Student: The target is a Bacteroidota protein containing a 3-keto-disaccharide hydrolase domain.

Target sequence: MSFSFILKNLVIPLTACIWSVNGFAQQGEVDLAKLIVGKTIKGHNRDVSLVTSGTKGTCVHLNEKPGSGVAWLEEVEFKEGVIEFDVKGRNVVQKSFVGIAFHGSNDSTYDAVYFRPFNFKSLEEERRNHSVQYISLPKFDWPKLRSEFHNQYEKPVNPAPDPEEWFHCRLVVKNQEVNVFVNGNISPSLTVKQLAGLKGSKVGFWVGHASDGDFANISIK

Starting minibinder: SDSIFDILMKKAKKLIERGDLDESAYKFMKEKFSELQKKRRSSSSSSDSDDSVIEAIKLFLLLLV

The two are predicted to dock like this:
């Protein structure tokens, strides 16, 4: 029902005591099973299902369809902080675009960070350079960014994850700067300034054209 | 006879039908090729017209990687 009910069970970390002034932040792990049972994950251009994966437990699956799709985490709002999640794609060229949408206001207006696992370990350097991507829809999609801002909004991921395995993404958003960290690396794989002002606060699992994907263990702090 | 722009757009359309290119790339090419065709038609030099063709080919290849 209300967003405040979901947040009542979030723990504010004691490290926020450097914020002795009365700051607050959305904290904690998101219970995906609870959101699915409550029907508060809303798919756009995708069927969203709950699946179980060995070591990951409860996972969200988005099926393959033409065009991109988003599974919005309703009643979750995010402006600044950290989003973490596990994600699994496939090593299938042009059929595994997987990531996260954030600062969304509707199905067509959001920022996203996504990966192309089929490029992670490509023998071609130019393909590896297209491994992690930032976009800001509707104005700044990947063709415009690649054409006009060569390698500024897409980068390799080093060390490269296995394209057929789960990997971990940590997305840090502060002062319109987005830093993307993969598999616990201390250096970001991608650092960008957001190309538009704050468009909204929605968060969702994102897949690109002709892609499916599996997502687990999301936390928003 | 088809222009190079028409040839490249036909190739892009076939790639979409096969699932090898997405709609956002196709839409972007269409917009840019339209702009380059206008430059070519208004150019006073054949060298400037050839630059538009080269640019179109470079863009097409860039979006396939």
């Amino acid at each position: 029902m209300s967003f405040s009910f979901i947040l009542k069970n979030l723990v504010i970390p004691l490290t926020a005591c450097i914020w002795s002034v009365n700051g607050f932040a959305q904290q904690g792990e998101v219970d995906l099973a609870k959101l699915i049972v409550g029907k508060t994950i809303k798919g756009h251009n995708r069927d969203v299902s709950l699946v179980t994966s060995g070591t990951k437990g409860t996972c969200v699956h988005l099926n393959e369809k033409p065009g991109s799709g988003v599974a919005w985490l309703e009643e979750v709002e995010f402006k600044e902080g950290v989003i973490e999640f596990d994600v699994k794609g496939r090593n299938v060229v042009q059929k595994s675009f997987v990531g996260i949408a954030f600062h969304g206001s509707n199905d067509s207006t959001y920022d996203a960070v996504y990966f192309r696992p089929f490029n992670f370990k490509s023998l071609e350097e130019e393909r590896r350079n297209h491994s992690v991507q930032y976009i800001s829809l509707p104005k700044f999609d990947w063709p415009k960014l690649r054409s006009e801002f060569h390698n500024q909004y897409e980068k390799p991921v080093n060390p490269a994850p296995d394209p057929e395995e789960w990997f971990h993404c940590r997305l840090v958003v502060k002062n319109q700067e987005v830093n993307v960290f993969v598999n616990g690396n201390i250096s970001p794989s991608l650092t960008v300034k957001q190309l538009a002002g704050l468009k909204g606060s929605k968060v969702g699992f994102w897949v690109g054209h002709a892609s499916d994907g599996d997502f687990a263990n999301i936390s928003i702090k | 006879s088809d222009s190079i722009f028409d040839i490249l757009m036909k190739k892009a359309k076939k790639l979409i039908e096969r699932g090898d290119l997405d709609e956002s790339a196709y839409k972007f090419m269409k917009e840019k090729f339209s702009e380059l065709q206008k430059k070519r038609r208004s150019s006073s030099s054949s060298s400037d017209s050839d630059d538009s063709v080269i640019e179109a080919i470079k863009l097409f290849l860039l979006l396939l990687v």

Where is the site?

Tutor: It centres on the target's helical stretch from W142 to E148, with E126, H130 and H209 nearby. Residues numbered up to 65 are the binder's unless stated otherwise. All structures and effects here are computed: a model's assessment of the interface decides each outcome, with no experiment behind it.

Student: The first trial pairs L21->F with S24->N. Loop residue L21 grazes H209, and S24, in helix 2, hydrogen-bonds to W142. What happens?

Tutor: The predicted effect is strongly negative. F21 brushes Q94, and N24 only skims D141 and P143. Both S24's and D22's hydrogen bonds to W142 disappear, as does the K32 salt bridge to E148, which probably explains the decline.

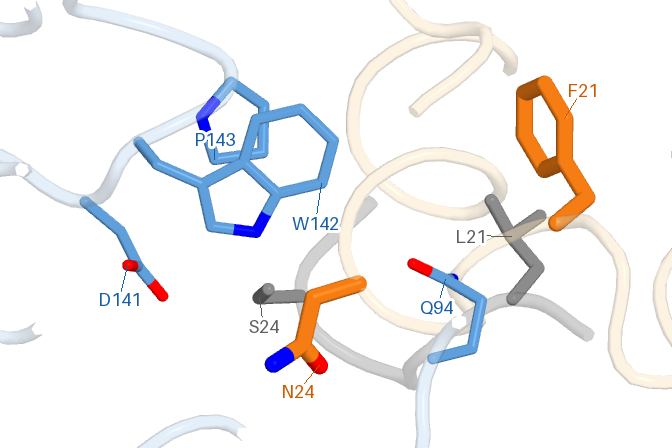
S24->N and L21->F near Q94, D141, W142 and P143, with old side chains gray, new ones orange and target residues blue. These views use one predicted model apiece and draw its polar contacts as dashes; the description keeps to bonds found in a majority of the models.

Student: What about G19->E with L21->S? Both loop residues lightly touch H209.

Tutor: A large negative effect is predicted, with no reliable placement of the binder. Losing a flexible glycine or a hydrophobic leucine might reshape the loop.

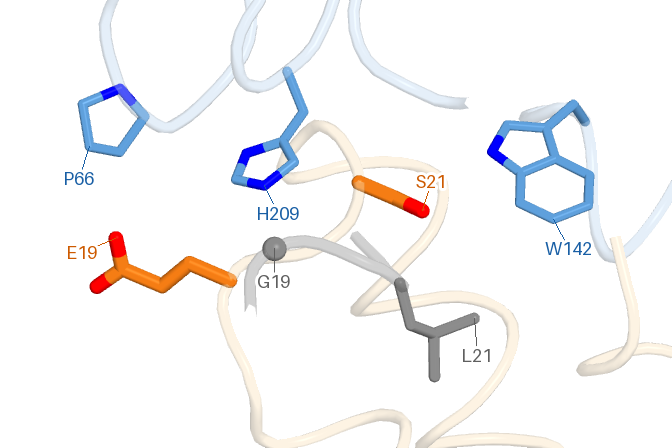
G19->E and L21->S overlaid on the parent pose, near W142 and H209.

Student: And L36->W, at a helix 2 position without steady target contact?

Tutor: Here too the prediction is strongly negative, and the pose becomes uncertain. Contacts don't explain this; the bulky ring may disturb the binder's own packing.

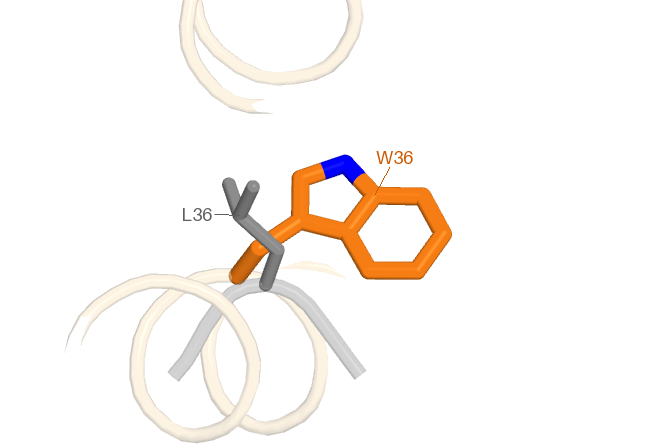
L36->W, with no target residue close enough to draw.

Student: F28, in helix 2, lies against P143, K144 and S147. How does F28->L fare?

Tutor: Its predicted effect is negative. Leucine reaches only P143, and S24 switches its hydrogen bond from W142 to D141. A broad ring seems to cover this patch better.

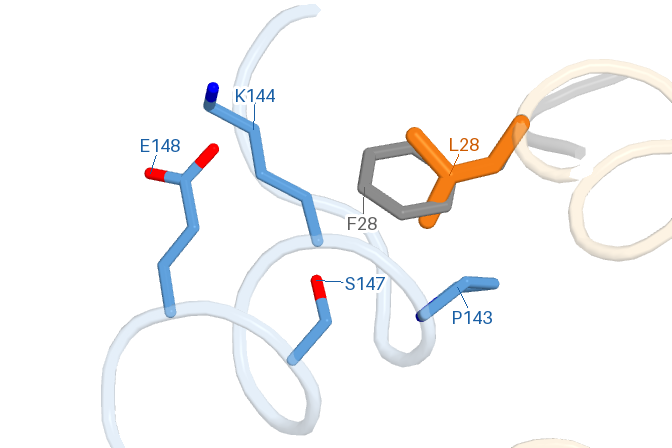
F28->L beside P143, K144, S147 and E148.

Student: Suppose F28->L comes with A25->G and L62->W. A25 rests on W142, while L62, in helix 3, packs against R146 and S147 and bonds to R146 through its backbone.

Tutor: The predicted effect is sharply negative, leaving no dependable pose. Glycine may loosen the helix and tryptophan may crowd R146, but their contributions can't be separated.

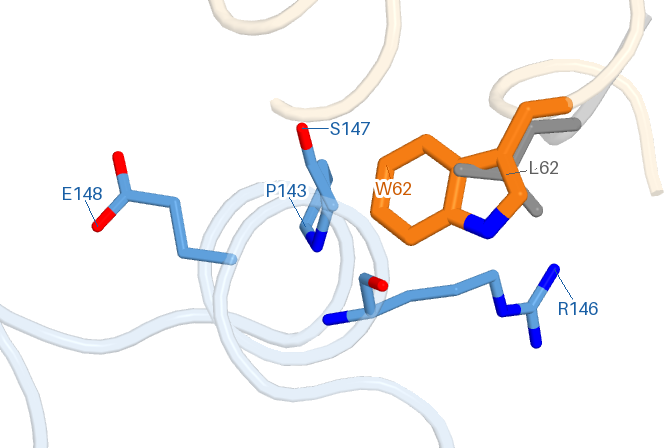
L62->W overlaid on the parent pose, near P143, R146 and S147.

Student: Next come L21->I, beside H209, and L63->E, where helix 3 leucine sits against W142 and P143.

Tutor: Together they have a large negative predicted effect, and the model cannot place the binder confidently. Burying a charge against two hydrophobic rings is a plausible cause, though position 21 changes too.

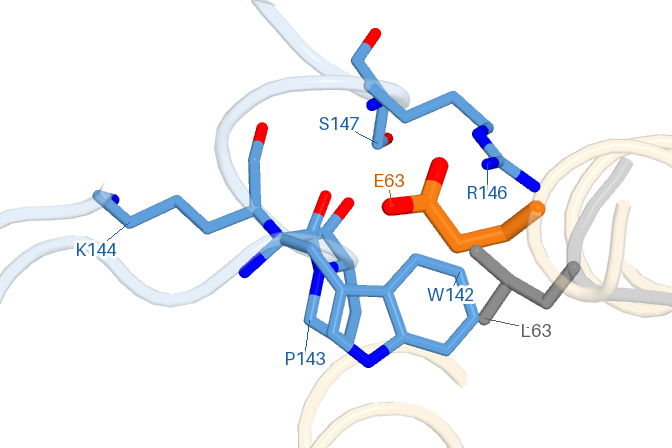
L63->E overlaid on the parent pose, near W142, P143 and R146.

Student: Loop residue D22 hydrogen-bonds to W142 and packs against it and H209. What does D22->A do?

Tutor: The effect is predicted to be negative. Alanine makes only glancing contact with Q94 and W142. This lone replacement suggests that aspartate's hydrogen bond and snug fit matter.

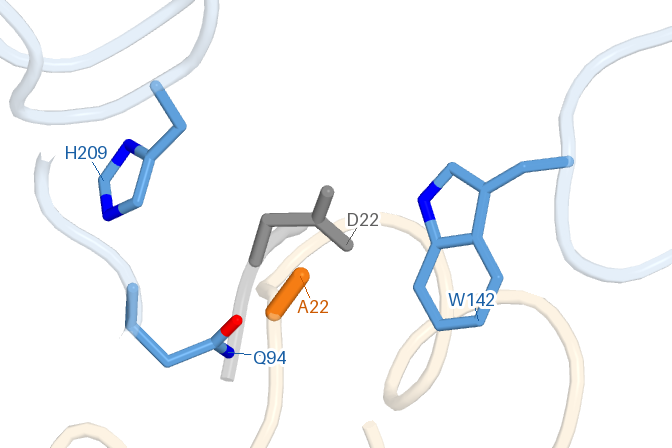
D22->A near Q94, W142 and H209.

Student: And G19->S alone, at the glycine grazing H209?

Tutor: The predicted effect is positive, so this becomes the parent sequence. S19 barely reaches Q94, but the pose shifts: D20 hydrogen-bonds to H209 and L21 packs on W142, while D22 and S24 lose their bonds to W142. D22 also nears the like-charged D141. These mixed changes give no clear explanation, though serine may favor a different loop shape.

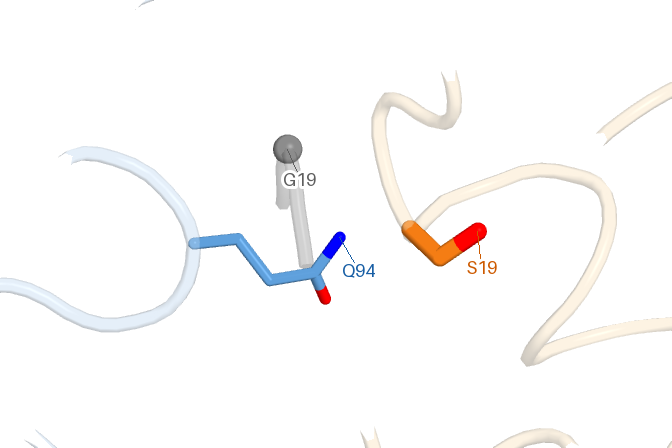
G19->S near Q94, with the old binder laid onto the new pose.

Student: Now D20->E with V65->I. D20 bonds to H209; terminal V65 currently touches Q94, F97 and W142, with a backbone bond to N119.

Tutor: The prediction is positive, and both replacements join the parent sequence. The pose moves again. E20 just brushes Q94, while I65 settles against E126, R127 and H130, bonding to H130 through its backbone. D22 regains W142, and S24 bonds to D141. The larger terminal side chain and restored D22 contact may both help.

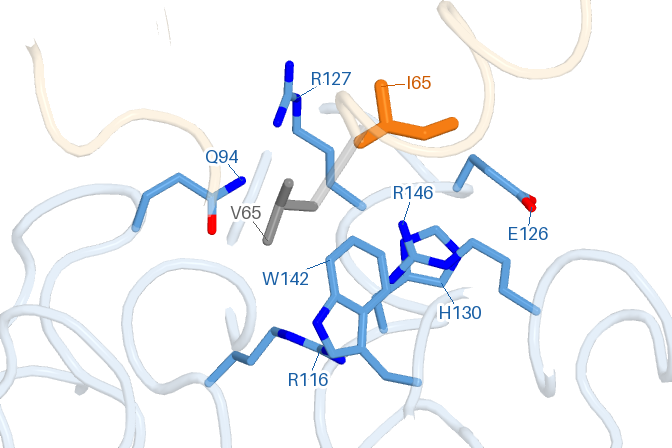
V65->I with Q94, E126, R127, H130 and W142.

Student: How about D22->I, S24->Y and K32->I? D22 and S24 bond to W142, S24 also to D141, and K32 in helix 2 pairs with E148.

Tutor: That gives a strongly negative predicted effect and no trustworthy pose. Isoleucine can supply neither the hydrogen bond nor the salt bridge, and tyrosine may be too large for serine's place.

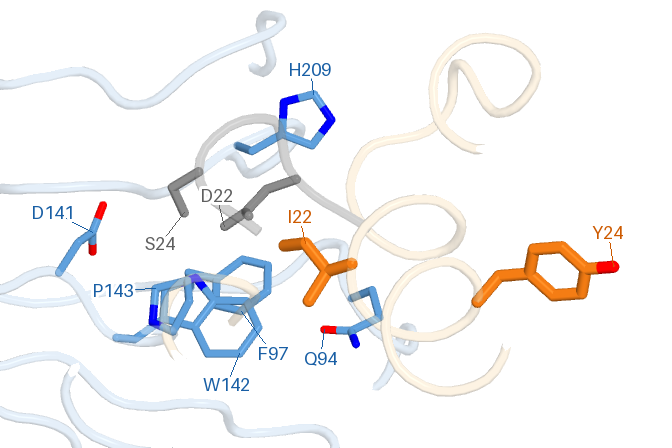
S24->Y and D22->I overlaid on the parent pose, near D141, W142 and H209.

Student: What of D22->L, at that W142 contact, with S49->Q, in helix 3 and without steady target contact?

Tutor: Again the computed effect is heavily negative, with the placement unresolved. I suspect leucine, which resembles aspartate in size but cannot accept its hydrogen bond.

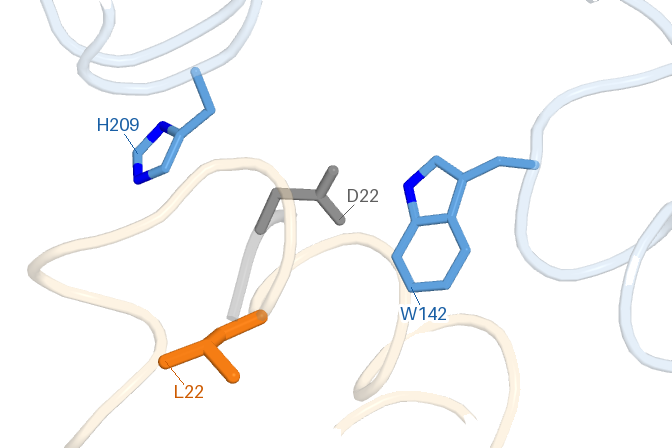
D22->L overlaid on the parent pose, near W142 and H209.

Student: Consider S19->E, L64->I and I65->T. S19 skims Q94, K95, H209 and A210, L64 skims Q94 and R127, and I65 packs against E126, R127 and H130.

Tutor: Their predicted effect is negative. E19 forms a salt bridge with K95 but approaches the target's like-charged E64. I64 grazes R127, and T65 retains only faint contacts. Repulsion and reduced terminal packing may outweigh the new bridge.

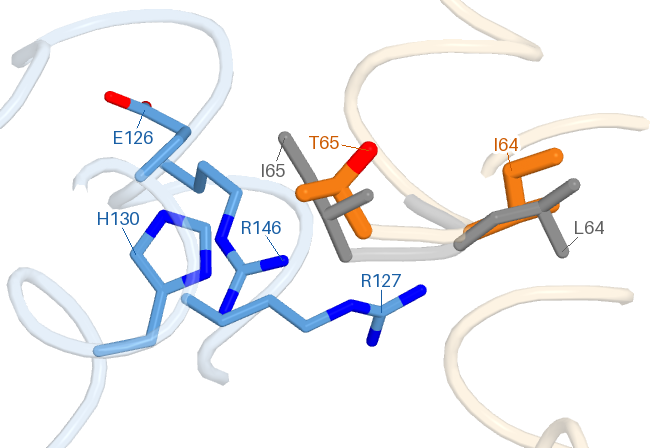
I65->T and L64->I near E126, R127, H130 and R146.

Student: And D22->H, F28->W and L62->Y, at the contacts with W142, P143 and R146 respectively?

Tutor: The predicted effect is very negative, and no convincing pose emerges. Three enlarged side chains may overcrowd the interface, though none can be singled out.

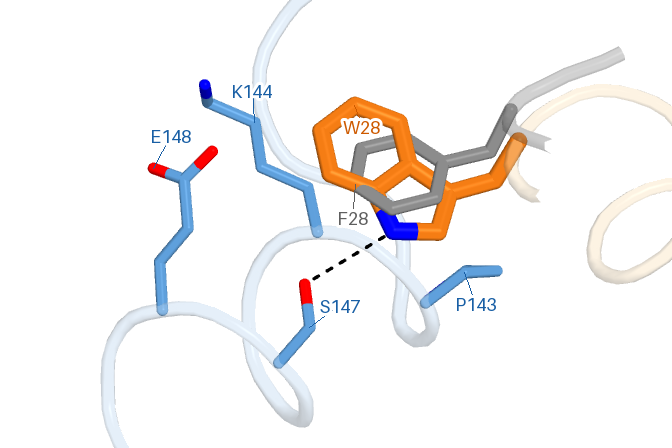
F28->W beside P143, K144, S147 and E148.

Student: Then K11->A, F28->Y and S49->Q? K11, in helix 1, and S49 lack steady target contacts; F28 covers P143, K144 and S147.

Tutor: A positive effect is predicted, and all three enter the parent sequence. Y28 keeps the ring's packing and adds hydrogen bonds to S147 and E148, while A11 and Q49 still make no steady contact. The hydroxyl is the likeliest contributor, although it isn't tested alone.

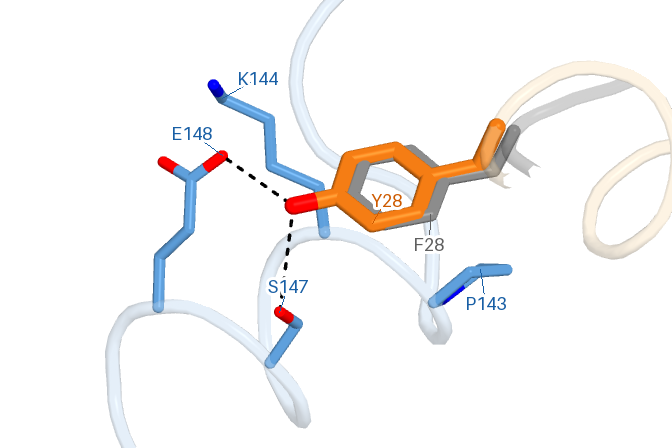
F28->Y beside P143, K144, S147 and E148.

Student: What about D22->E and L63->Y? Both old residues touch W142, with D22 also against H209 and L63 against P143.

Tutor: The predicted effect is strongly negative. E22 still bonds to W142 but packs on F97 instead of H209. Y63 adds R146 contact and a bond to the P143 backbone. However, S24's packing on P143 and the K32 salt bridge vanish, so the longer side chains may push helix 2 out of position.

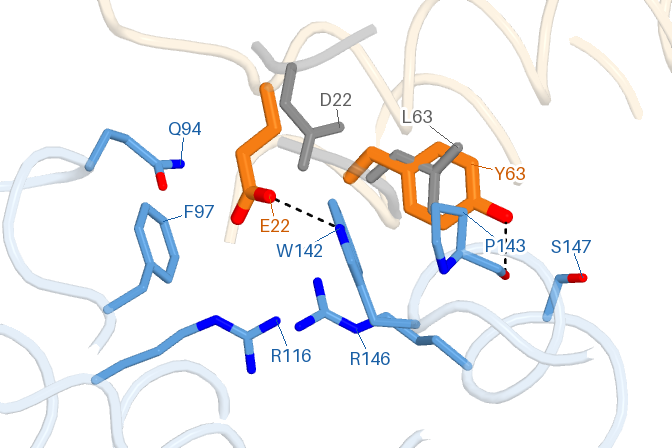
L63->Y and D22->E near F97, W142, P143 and R146.

Student: And I16->L with S24->N? I16, in helix 1, has no steady target contact; S24 bonds to W142 and touches P143.

Tutor: The prediction shows a large negative effect. L16 stays off the interface, and N24 bonds to D141, giving up both of serine's contacts. Asparagine may fit poorly here, as the first trial also suggests, but neither trial isolates it.

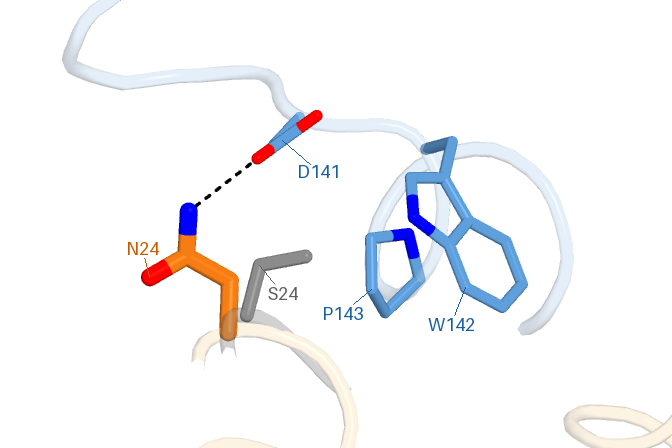
S24->N near D141, W142 and P143.

Student: Which design comes out best overall?

Tutor: The one carrying K11->A, G19->S, D20->E, F28->Y, S49->Q and V65->I. Its predicted effect relative to the start is strongly positive, and its interface is confidently modelled.

Final sequence: SDSIFDILMKAAKKLIERSELDESAYKYMKEKFSELQKKRRSSSSSSDQDDSVIEAIKLFLLLLI

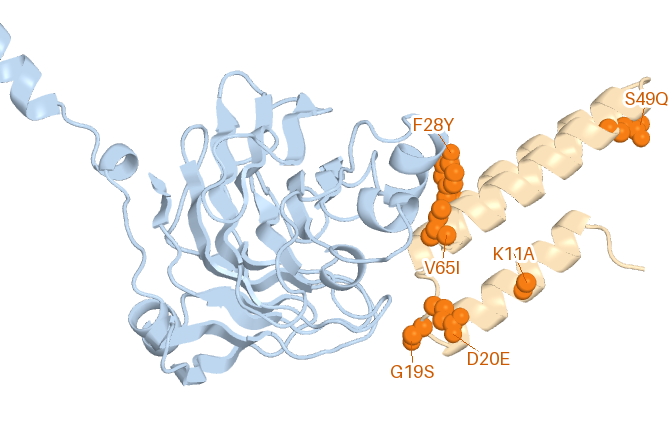
The final complex, with the target pale blue, the binder pale orange and side chains differing from the start as orange spheres.

Student: So what does this target want from a binder?

Tutor: The predictions favor compact side chains around W142: aspartate at 22 and serine at 24 for hydrogen bonds, with alanine at 25 and leucine at 63 for packing. They favor tyrosine at 28, covering P143 and K144 while bonding to S147 and E148, and lysine at 32 opposite E148. Leucine at 62 meets R146, and isoleucine at 65 rests against E126, R127 and H130.

They disfavor removing the carboxylate at 22, shrinking 28 to leucine and putting tryptophan at 36. Less certainly, since these replacements come in groups, avoid lengthening 22, enlarging 24, aromatics at 62 or 63, charge at 63 and threonine at 65.